# Nanobody variants against an Allomuricauda Arm DNA-binding domain-containing protein

The target is an Arm DNA-binding domain-containing protein from Allomuricauda, possibly a single domain of it.

Target sequence: MQKNNRLTINLFTRKHRVQSENRIVYCRITIDGERTDFSINREIKANLWDINRKRGKGFSNYVVSLNKYLGLIYTGLYEAHNPYLLPNAIFCVSHFGAP

Starting nanobody, numbered sequentially like the target: EVQLVESGGGLVQPGGSLRLSCVGSGRNSVPFYMGWYRQAPGQEPEFLARINLLLKAEYADSVKGRFTISRDLAKSTVYLQMDYLKPEDTAVYYCNARDLETGKEAWGQGTQVTVSS

The predicted pose of the binder on its target:
């Protein structure tokens, strides 16, 4: 049985340094109590960010694209975290140049 | 697409150390993997190390225990610490990243590492 190998992922926003209406989307990864934050390098207006659902609101092309990208991050991180899936189940990382 | 810029290569004596850096920049994308390869003249490219967004690293057997990959997610930078260098480590070292959305690979232009005996 593995000890304390829990992954928690949280998506949130931080204020843009120049504009108060634009926010930058961040991802927080927590594994065994160790927390790491990194920018998704995407912006969204504050009134379009759903804090509870942790995604953009609405159906504009931009928001749909953002929410799709957030989904890829979630899926990729969870699949990479689960070493007990088939080794090839981590296909977003399985092309890693290893000969 | 991410653009990669390597630095830190050079000439070093056997037994010495070097630290390579690779800074990613470009459009709004976060590479899931970043890693390092090398190629000596007349040889096939060789995988060395890679590191994912969870900071989990994988190493080629040829460099385990001597090379260490690390990643600063906030700076979009990957590092390769190379210790106990040998003449056979002489090669051009390439940074690599794989885009999560498209699966496309990006490559740096390479940095020369020379270990003179």
């Amino acid at each position: 049985m593995q000890k304390n190998n829990r992954l928690t992922i949280n998506l949130f926003t931080r204020k843009h340094r120049v504009q108060s209406e634009n926010r930058i989307v961040y991802c927080r990864i927590t594994i065994d109590g160790e927390r790491t934050d990194f920018s998704i390098n995407r912006e969204i207006k504050a009134n379009l960010w759903d804090i509870n659902r942790k995604r953009g609101k609405g159906f504009s092309n931009y928001v749909v694209s953002l929410n799709k990208y957030l989904g890829l991050i979630y899926t990729g991180l969870y699949e990479a975290h689960n070493p007990y899936l088939l080794p090839n189940a981590i296909f977003c990382v399985s092309h890693f140049g290893a000969p | 697409e991410v653009q990669l810029v390597e630095s830190g290569g050079g000439l070093v004596q056997p037994g010495g150390s070097l630290r390579l850096s690779c800074v990613g920049s470009g459009r709004n994308s976060v590479p899931f993997y970043m890693g390092w390869y090398r190629q000596a003249p007349g040889q096939e490219p060789e995988f060395l190390a890679r590191i994912n967004l969870l900071l989990k690293a994988e190493y080629a057997d040829s460099v385990k225990g001597r090379f260490t990959i690390s990643r600063d997610l906030a700076k979009s930078t990957v590092y390769l610490q190379m210790d106990y260098l040998k003449p056979e480590d002489t090669a051009v070292y390439y940074c690599n990243a794989r885009d999560l959305e498209t699966g496309k690979e990006a490559w740096g232009q390479g940095t020369q590492v020379t270990v003179s005996s």

All structures and binding effects here come from a computer model's assessment of the interface, and none is measured.

## 1. Y33N

Y33N, in the binder's CDR1, leaves predicted binding about the same. Tyr33 has no steady contact with the target. The smaller Asn33 hydrogen-bonds to target Asn88 and the pose shifts, but the new bond brings no net gain. The starting design remains the current lead.

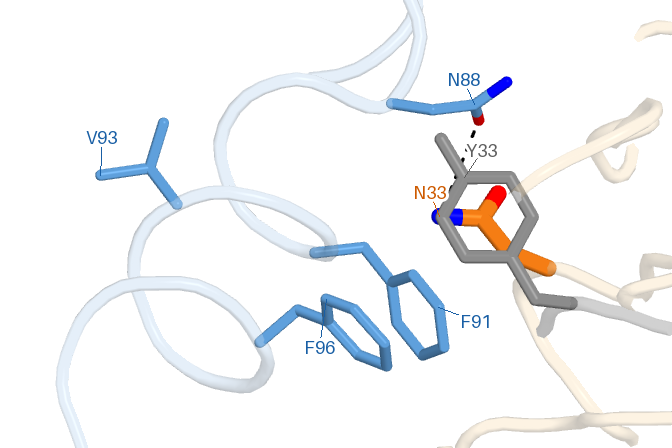
Y33N with target Asn88, Phe91, Val93 and Phe96, showing the old side chain in gray, the new one in orange and target residues in blue. These views use one predicted model apiece and draw its polar contacts as dashes; some don't hold up in repeat predictions, and the text doesn't count them.

## 2. Y33F

The predicted effect of Y33F is neutral. Removing the hydroxyl leaves a hydrophobic ring that only grazes target Leu86, apparently too little contact to matter. The replacement is not kept.

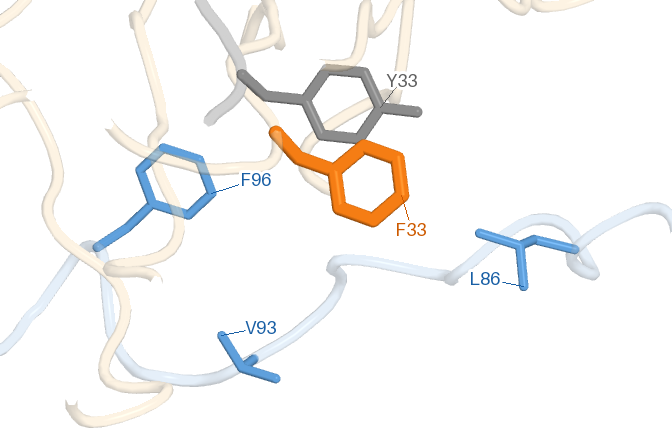
Y33F with target Leu86, Val93 and Phe96.

## 3. Y33W

Y33W scores level with the current lead. Even the larger indole ring finds no lasting partner on the target. With Asn, Phe and Trp all comparable to Tyr, position 33 appears to contribute little, and Tyr33 stays.

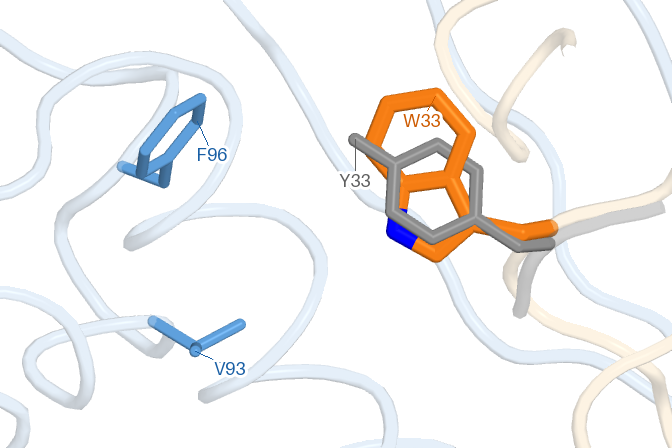
Y33W with target Val93 and Phe96.

## 4. V30F

With V30F in CDR1, predicted binding is essentially unchanged. Val30 rests against target Phe38 and Ile40, and its backbone hydrogen-bonds to target Tyr69. Phe30 keeps both hydrophobic partners and reaches target Ile73, but lacks the hydrogen bond.

The pose also shifts. Binder Arg27 gains packing and a backbone hydrogen bond with target Arg42, which brings two positive charges close together. Binder Leu53 loses target Phe38, and binder Leu54 loses target Ile29. The gains and losses seem to cancel, and Val30 is retained.

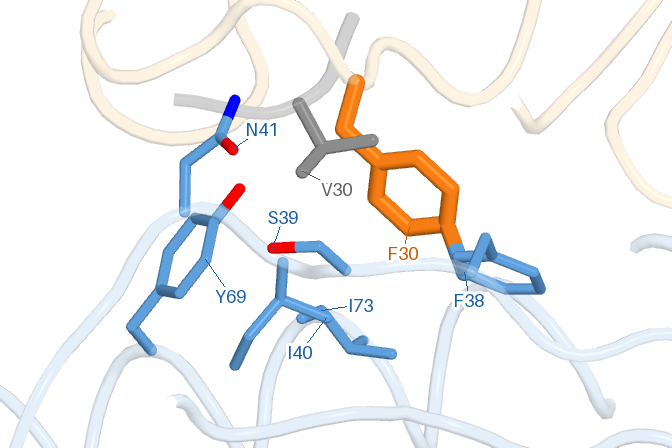
V30F with target Phe38, Ser39, Ile40, Asn41, Tyr69 and Ile73.

## 5. E101G

E101G, in CDR3, makes no appreciable difference to predicted binding. Glu101 forms a salt bridge with target Arg42 and lies against target Tyr69. Gly101 has no side chain and only brushes target Tyr69 and Leu72, while binder Tyr33 picks up contact with target Ile90. The salt bridge, as glutamate makes it, therefore seems to offer little net benefit. The current lead is still the starting design.

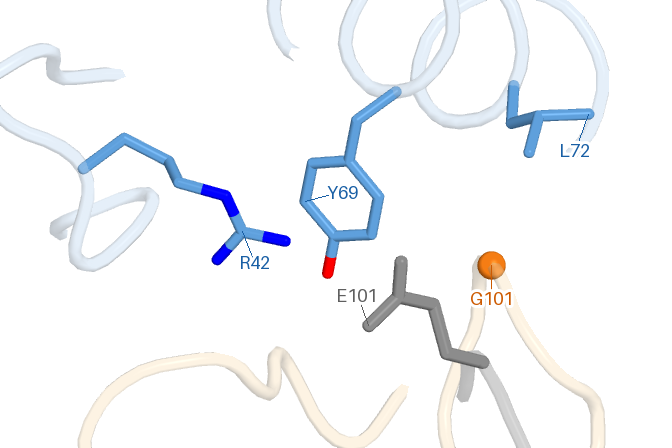
E101G with target Arg42, Tyr69 and Leu72.

## 6. K56M

The CDR2 replacement K56M improves predicted binding. Lys56 makes only light contact with target Ala80 and His81, and Met56 just skims Ala80, so added packing does not explain the gain. One possibility is that an uncharged side chain sits more comfortably at the edge of a largely hydrophobic patch. This variant becomes the current lead.

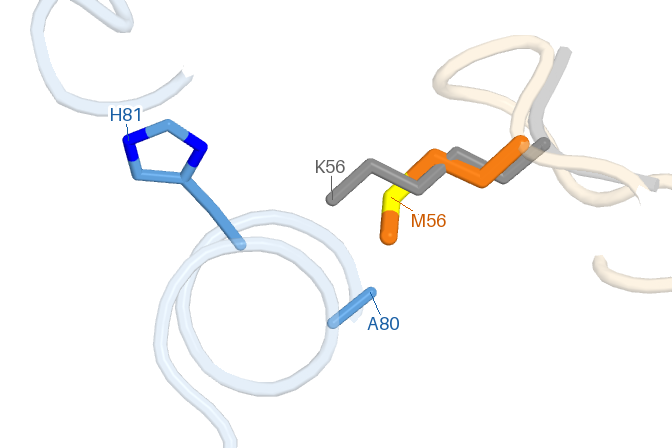
K56M with target Ala80 and His81.

## 7. E101D

E101D is superior to the current lead by the score. In that lead, Glu101 pairs with target Arg42 and rests on target Tyr69 and Leu72. Asp101 keeps the salt bridge and the Tyr69 contact, though not the one with Leu72.

Aspartate is a methylene shorter and less flexible, so it may hold the same ion pair at a lower cost in strain or ordering. That would also fit glutamate doing no better than glycine. E101D is carried forward with K56M.

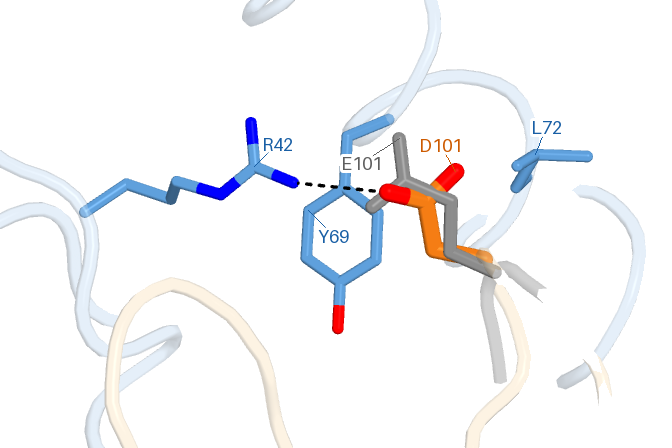
E101D with target Arg42, Tyr69 and Leu72.

## 8. F32Y

F32Y, in CDR1, has a strongly negative predicted effect. Phe32 lies against a target helix at Gly76, Leu77 and Ala80, where the small glycine and alanine leave room for a flat ring. With Tyr32, the model cannot place the binder reliably, so there are no new contacts to interpret. The added hydroxyl plausibly crowds this nonpolar surface or is buried without a partner. Phe32 stays.

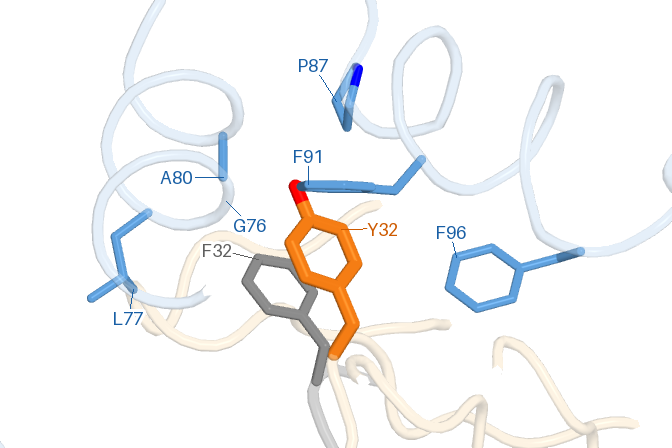
F32Y with target Gly76, Leu77, Ala80, Pro87, Phe91 and Phe96.

## 9. N96S

For N96S, at the base of CDR3, the predicted effect is positive. Neither Asn96 nor Ser96 is in steady contact with the target, and elsewhere a hydrogen bond between the backbones of binder Asn28 and target Asn41 disappears. The contacts do not account for the gain, though a smaller residue here might let the loops settle differently. The current lead now carries K56M, N96S and E101D.

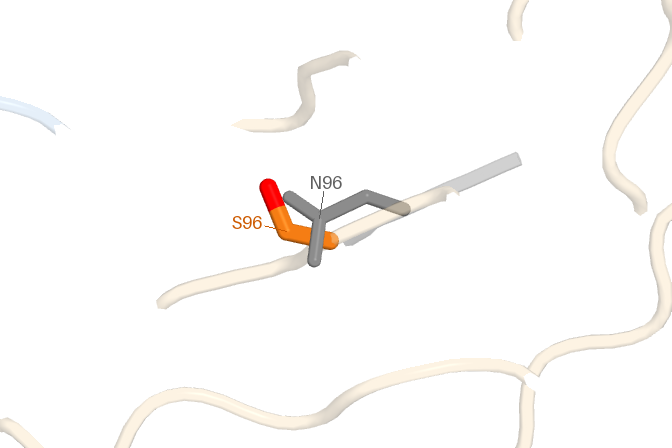
N96S, with no target residue near enough to be drawn.

## 10. D101E

Restoring glutamate with D101E sharply reduces predicted binding. Asp101 in the current lead touches both target Tyr69 and Leu72 and forms the salt bridge to target Arg42. Glu101 keeps the bridge and Tyr69 but loses Leu72, and the pose moves. Binder Asn28 gains a hydrogen bond to Arg42, while the backbone of binder Ser29 loses its bond to target Asn41.

Both comparisons favor aspartate although either acid makes the salt bridge, which suggests that side-chain length matters here. Asp101 is retained.

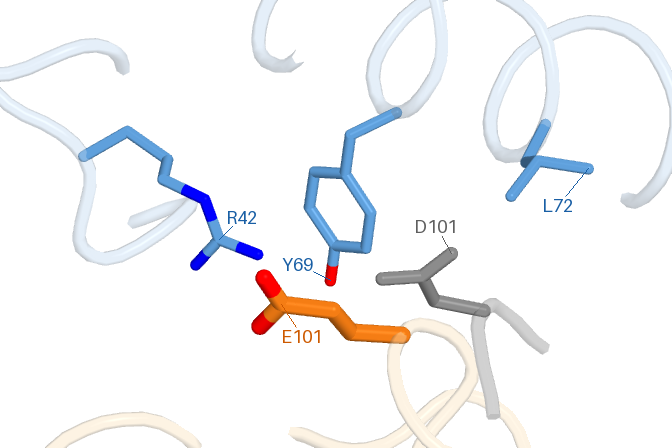
D101E with target Arg42, Tyr69 and Leu72.

## 11. F32L

F32L is far inferior by the score. Where Phe32 covers target Gly76, Leu77 and Ala80, Leu32 reaches only Gly76. In the shifted pose, binder Leu54 trades target Ile29 for Ile31, binder Leu100 gains target Tyr69 and Leu72, and binder Asp99 loses its hydrogen bond to Tyr69.

Hydrophobicity alone does not seem to be enough. Taken with F32Y, the result suggests that this site prefers a broad, flat ring with no polar tip. The current lead is unchanged.

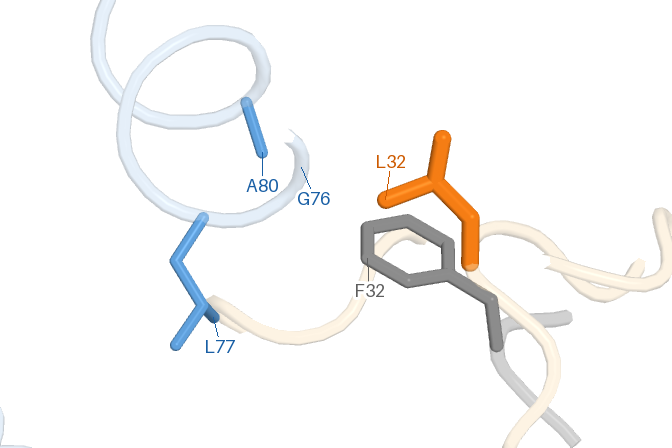
F32L with target Gly76, Leu77 and Ala80.

## 12. L54S

Predicted binding falls steeply with L54S in CDR2. Leu54 fits between target Leu7 and Ile29 on the strands and Leu77, Ala80 and His81 on the helix. The serine variant yields no dependable pose. A small polar side chain would leave this mostly hydrophobic pocket unfilled, which points to Leu54 as an anchor, and the leucine is kept.

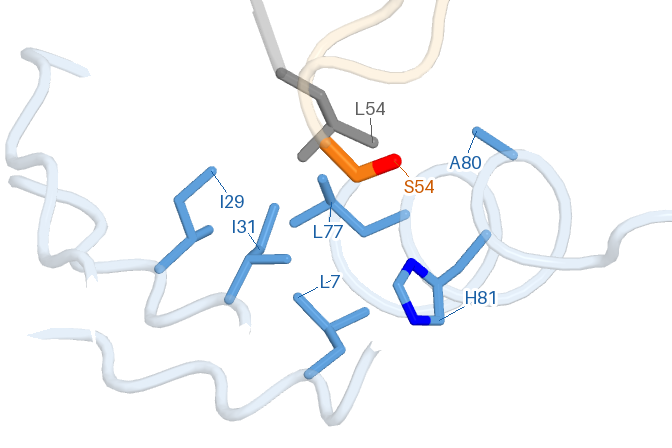
L54S with target Leu7, Ile29, Ile31, Leu77, Ala80 and His81.

## 13. E58S

The predicted effect of E58S, also in CDR2, is markedly negative. Neither Glu58 nor Ser58 holds a contact with the target, and the differences appear elsewhere. The backbone hydrogen bonds from binder Asn28, Ser29 and Val30 to target Arg42, Asn41 and Tyr69, respectively, are all lost.

Asn28 forms a different hydrogen bond to Arg42, binder Leu100 gains target Leu72, and binder Arg27 comes close to the like-charged Arg42. The effect seems indirect, and the replacement is dropped.

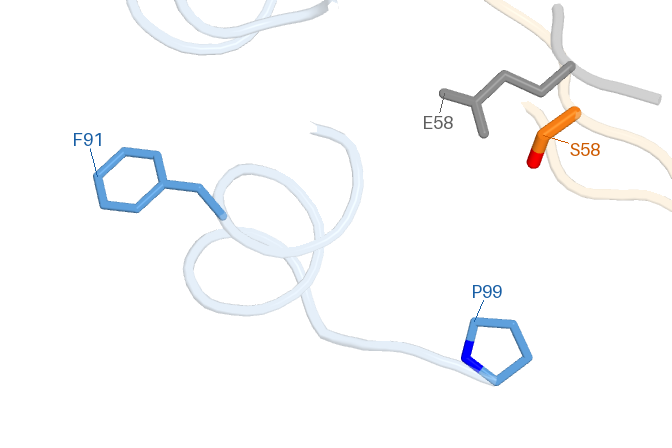
E58S with target Phe91 and Pro99.

## 14. E58Q

E58Q also scores far below the current lead. Glutamine keeps the size of glutamate without its charge, and likewise has no steady target partner. The same CDR1 backbone bonds to target Arg42, Asn41 and Tyr69 vanish.

Since both neutral replacements have this effect, the carboxylate may help maintain the binder's shape or charge balance, although the contacts do not show how. Glu58 stays.

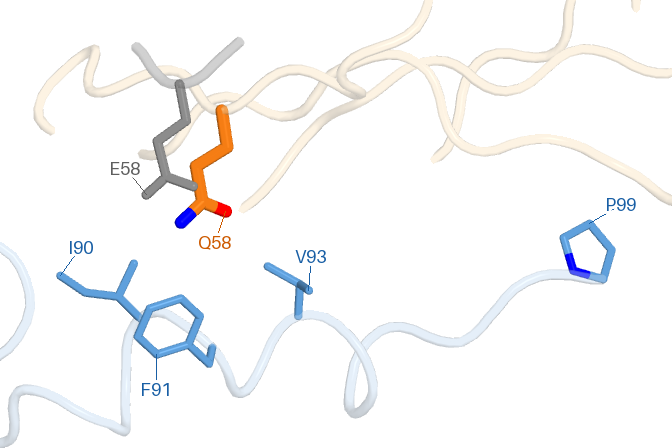
E58Q with target Ile90, Phe91, Val93 and Pro99.

## 15. N52V

With N52V in CDR2, predicted binding is greatly reduced. Asn52 has only a glancing contact with target Ala80, and the valine variant has no well-defined placement on the target. So slight a contact hardly explains the loss. Asparagine often stabilizes turns through hydrogen bonds that valine cannot make, so it may shape the loop that presents binder Leu53 and Leu54. The current lead keeps Asn52.

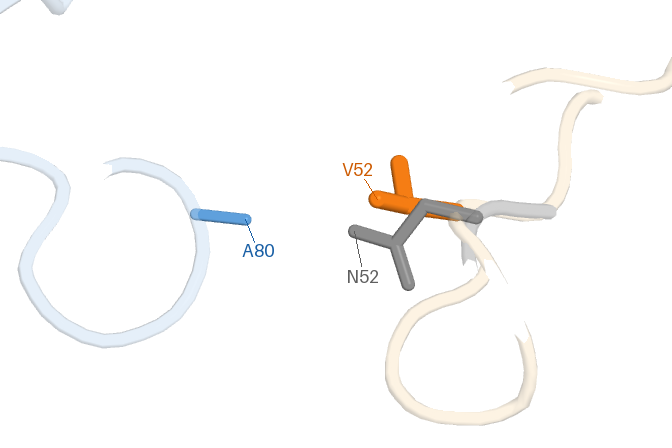
N52V, laid onto the earlier design's pose, with target Ala80.

## 16. L53R

By the score, the CDR2 replacement L53R is much inferior. Leu53 nestles against target Phe38 and Leu77, linking a strand and the helix. With Arg53, the predicted arrangement of the complex is uncertain. A long, charged side chain is probably a poor match for these nonpolar residues, which cannot offset its charge. Leu53 is retained.

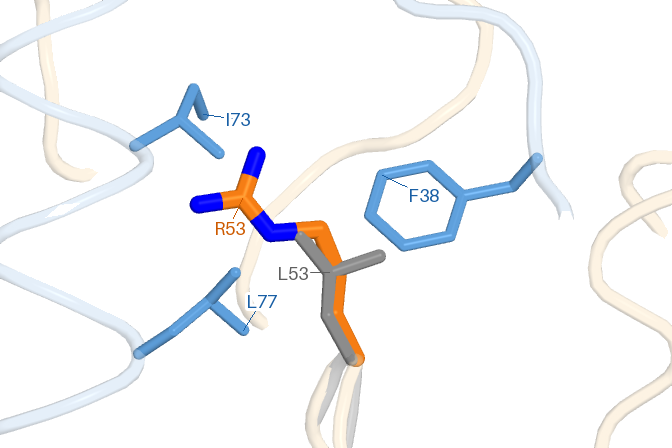
L53R, laid onto the earlier design's pose, with target Phe38, Ile73 and Leu77.

## 17. G26S

G26S, in CDR1, improves predicted binding. Gly26 and Ser26 each make only faint contact with target Asn41, so the contacts offer no explanation. Serine allows fewer backbone conformations than glycine and may steady the following stretch of loop, which hydrogen-bonds to the target. The replacement is kept.

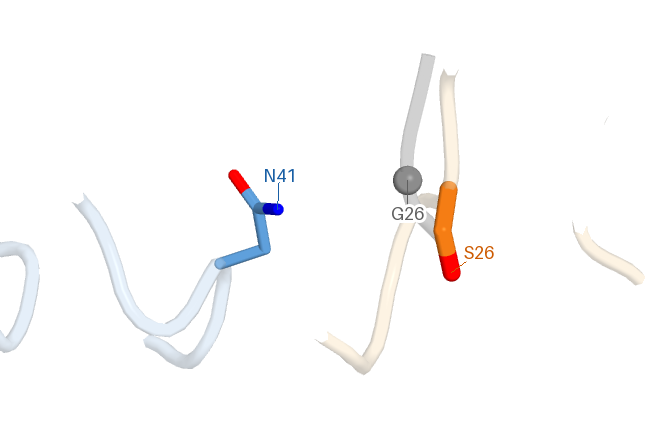
G26S with target Asn41.

## The final design

The best design combines G26S, K56M, N96S and E101D. Its predicted binding is far better than that of the starting nanobody, and its interface is modelled with confidence.

Final sequence: EVQLVESGGGLVQPGGSLRLSCVGSSRNSVPFYMGWYRQAPGQEPEFLARINLLLMAEYADSVKGRFTISRDLAKSTVYLQMDYLKPEDTAVYYCSARDLDTGKEAWGQGTQVTVSS

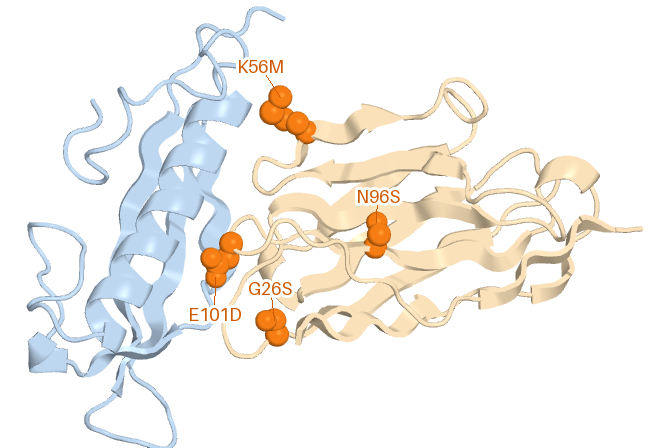
The whole final complex, with the target in pale blue, the binder in pale orange and the side chains that differ from the start as orange spheres.

## What this target wants from a binder

The predictions favor a closely fitted hydrophobic core. Binder Phe32 covers target Gly76, Leu77 and Ala80, Leu53 meets target Phe38 and Leu77, and Leu54 fills the pocket at target Ile29, Leu77, Ala80 and His81. Binder Val30 extends this surface to target Phe38 and Ile40, with no benefit from a larger ring. Framework Leu73, which is not varied here, rests on target Thr36 and Phe38.

At the polar edge, the favored arrangement has the backbone of binder residues 28 to 30 bonded to target Arg42, Asn41 and Tyr69, with binder Asp99 also bonded to Tyr69. Position 101 does best with the short acid, aspartate, facing Arg42.

Residues with little or no target contact matter too. The predictions prefer Ser26, Met56 and Ser96 in the binder and are indifferent among the side chains tried at 33. They argue against Tyr or Leu at 32, Val at 52, Arg at 53, Ser at 54, a return to Glu at 101, and neutralizing Glu58.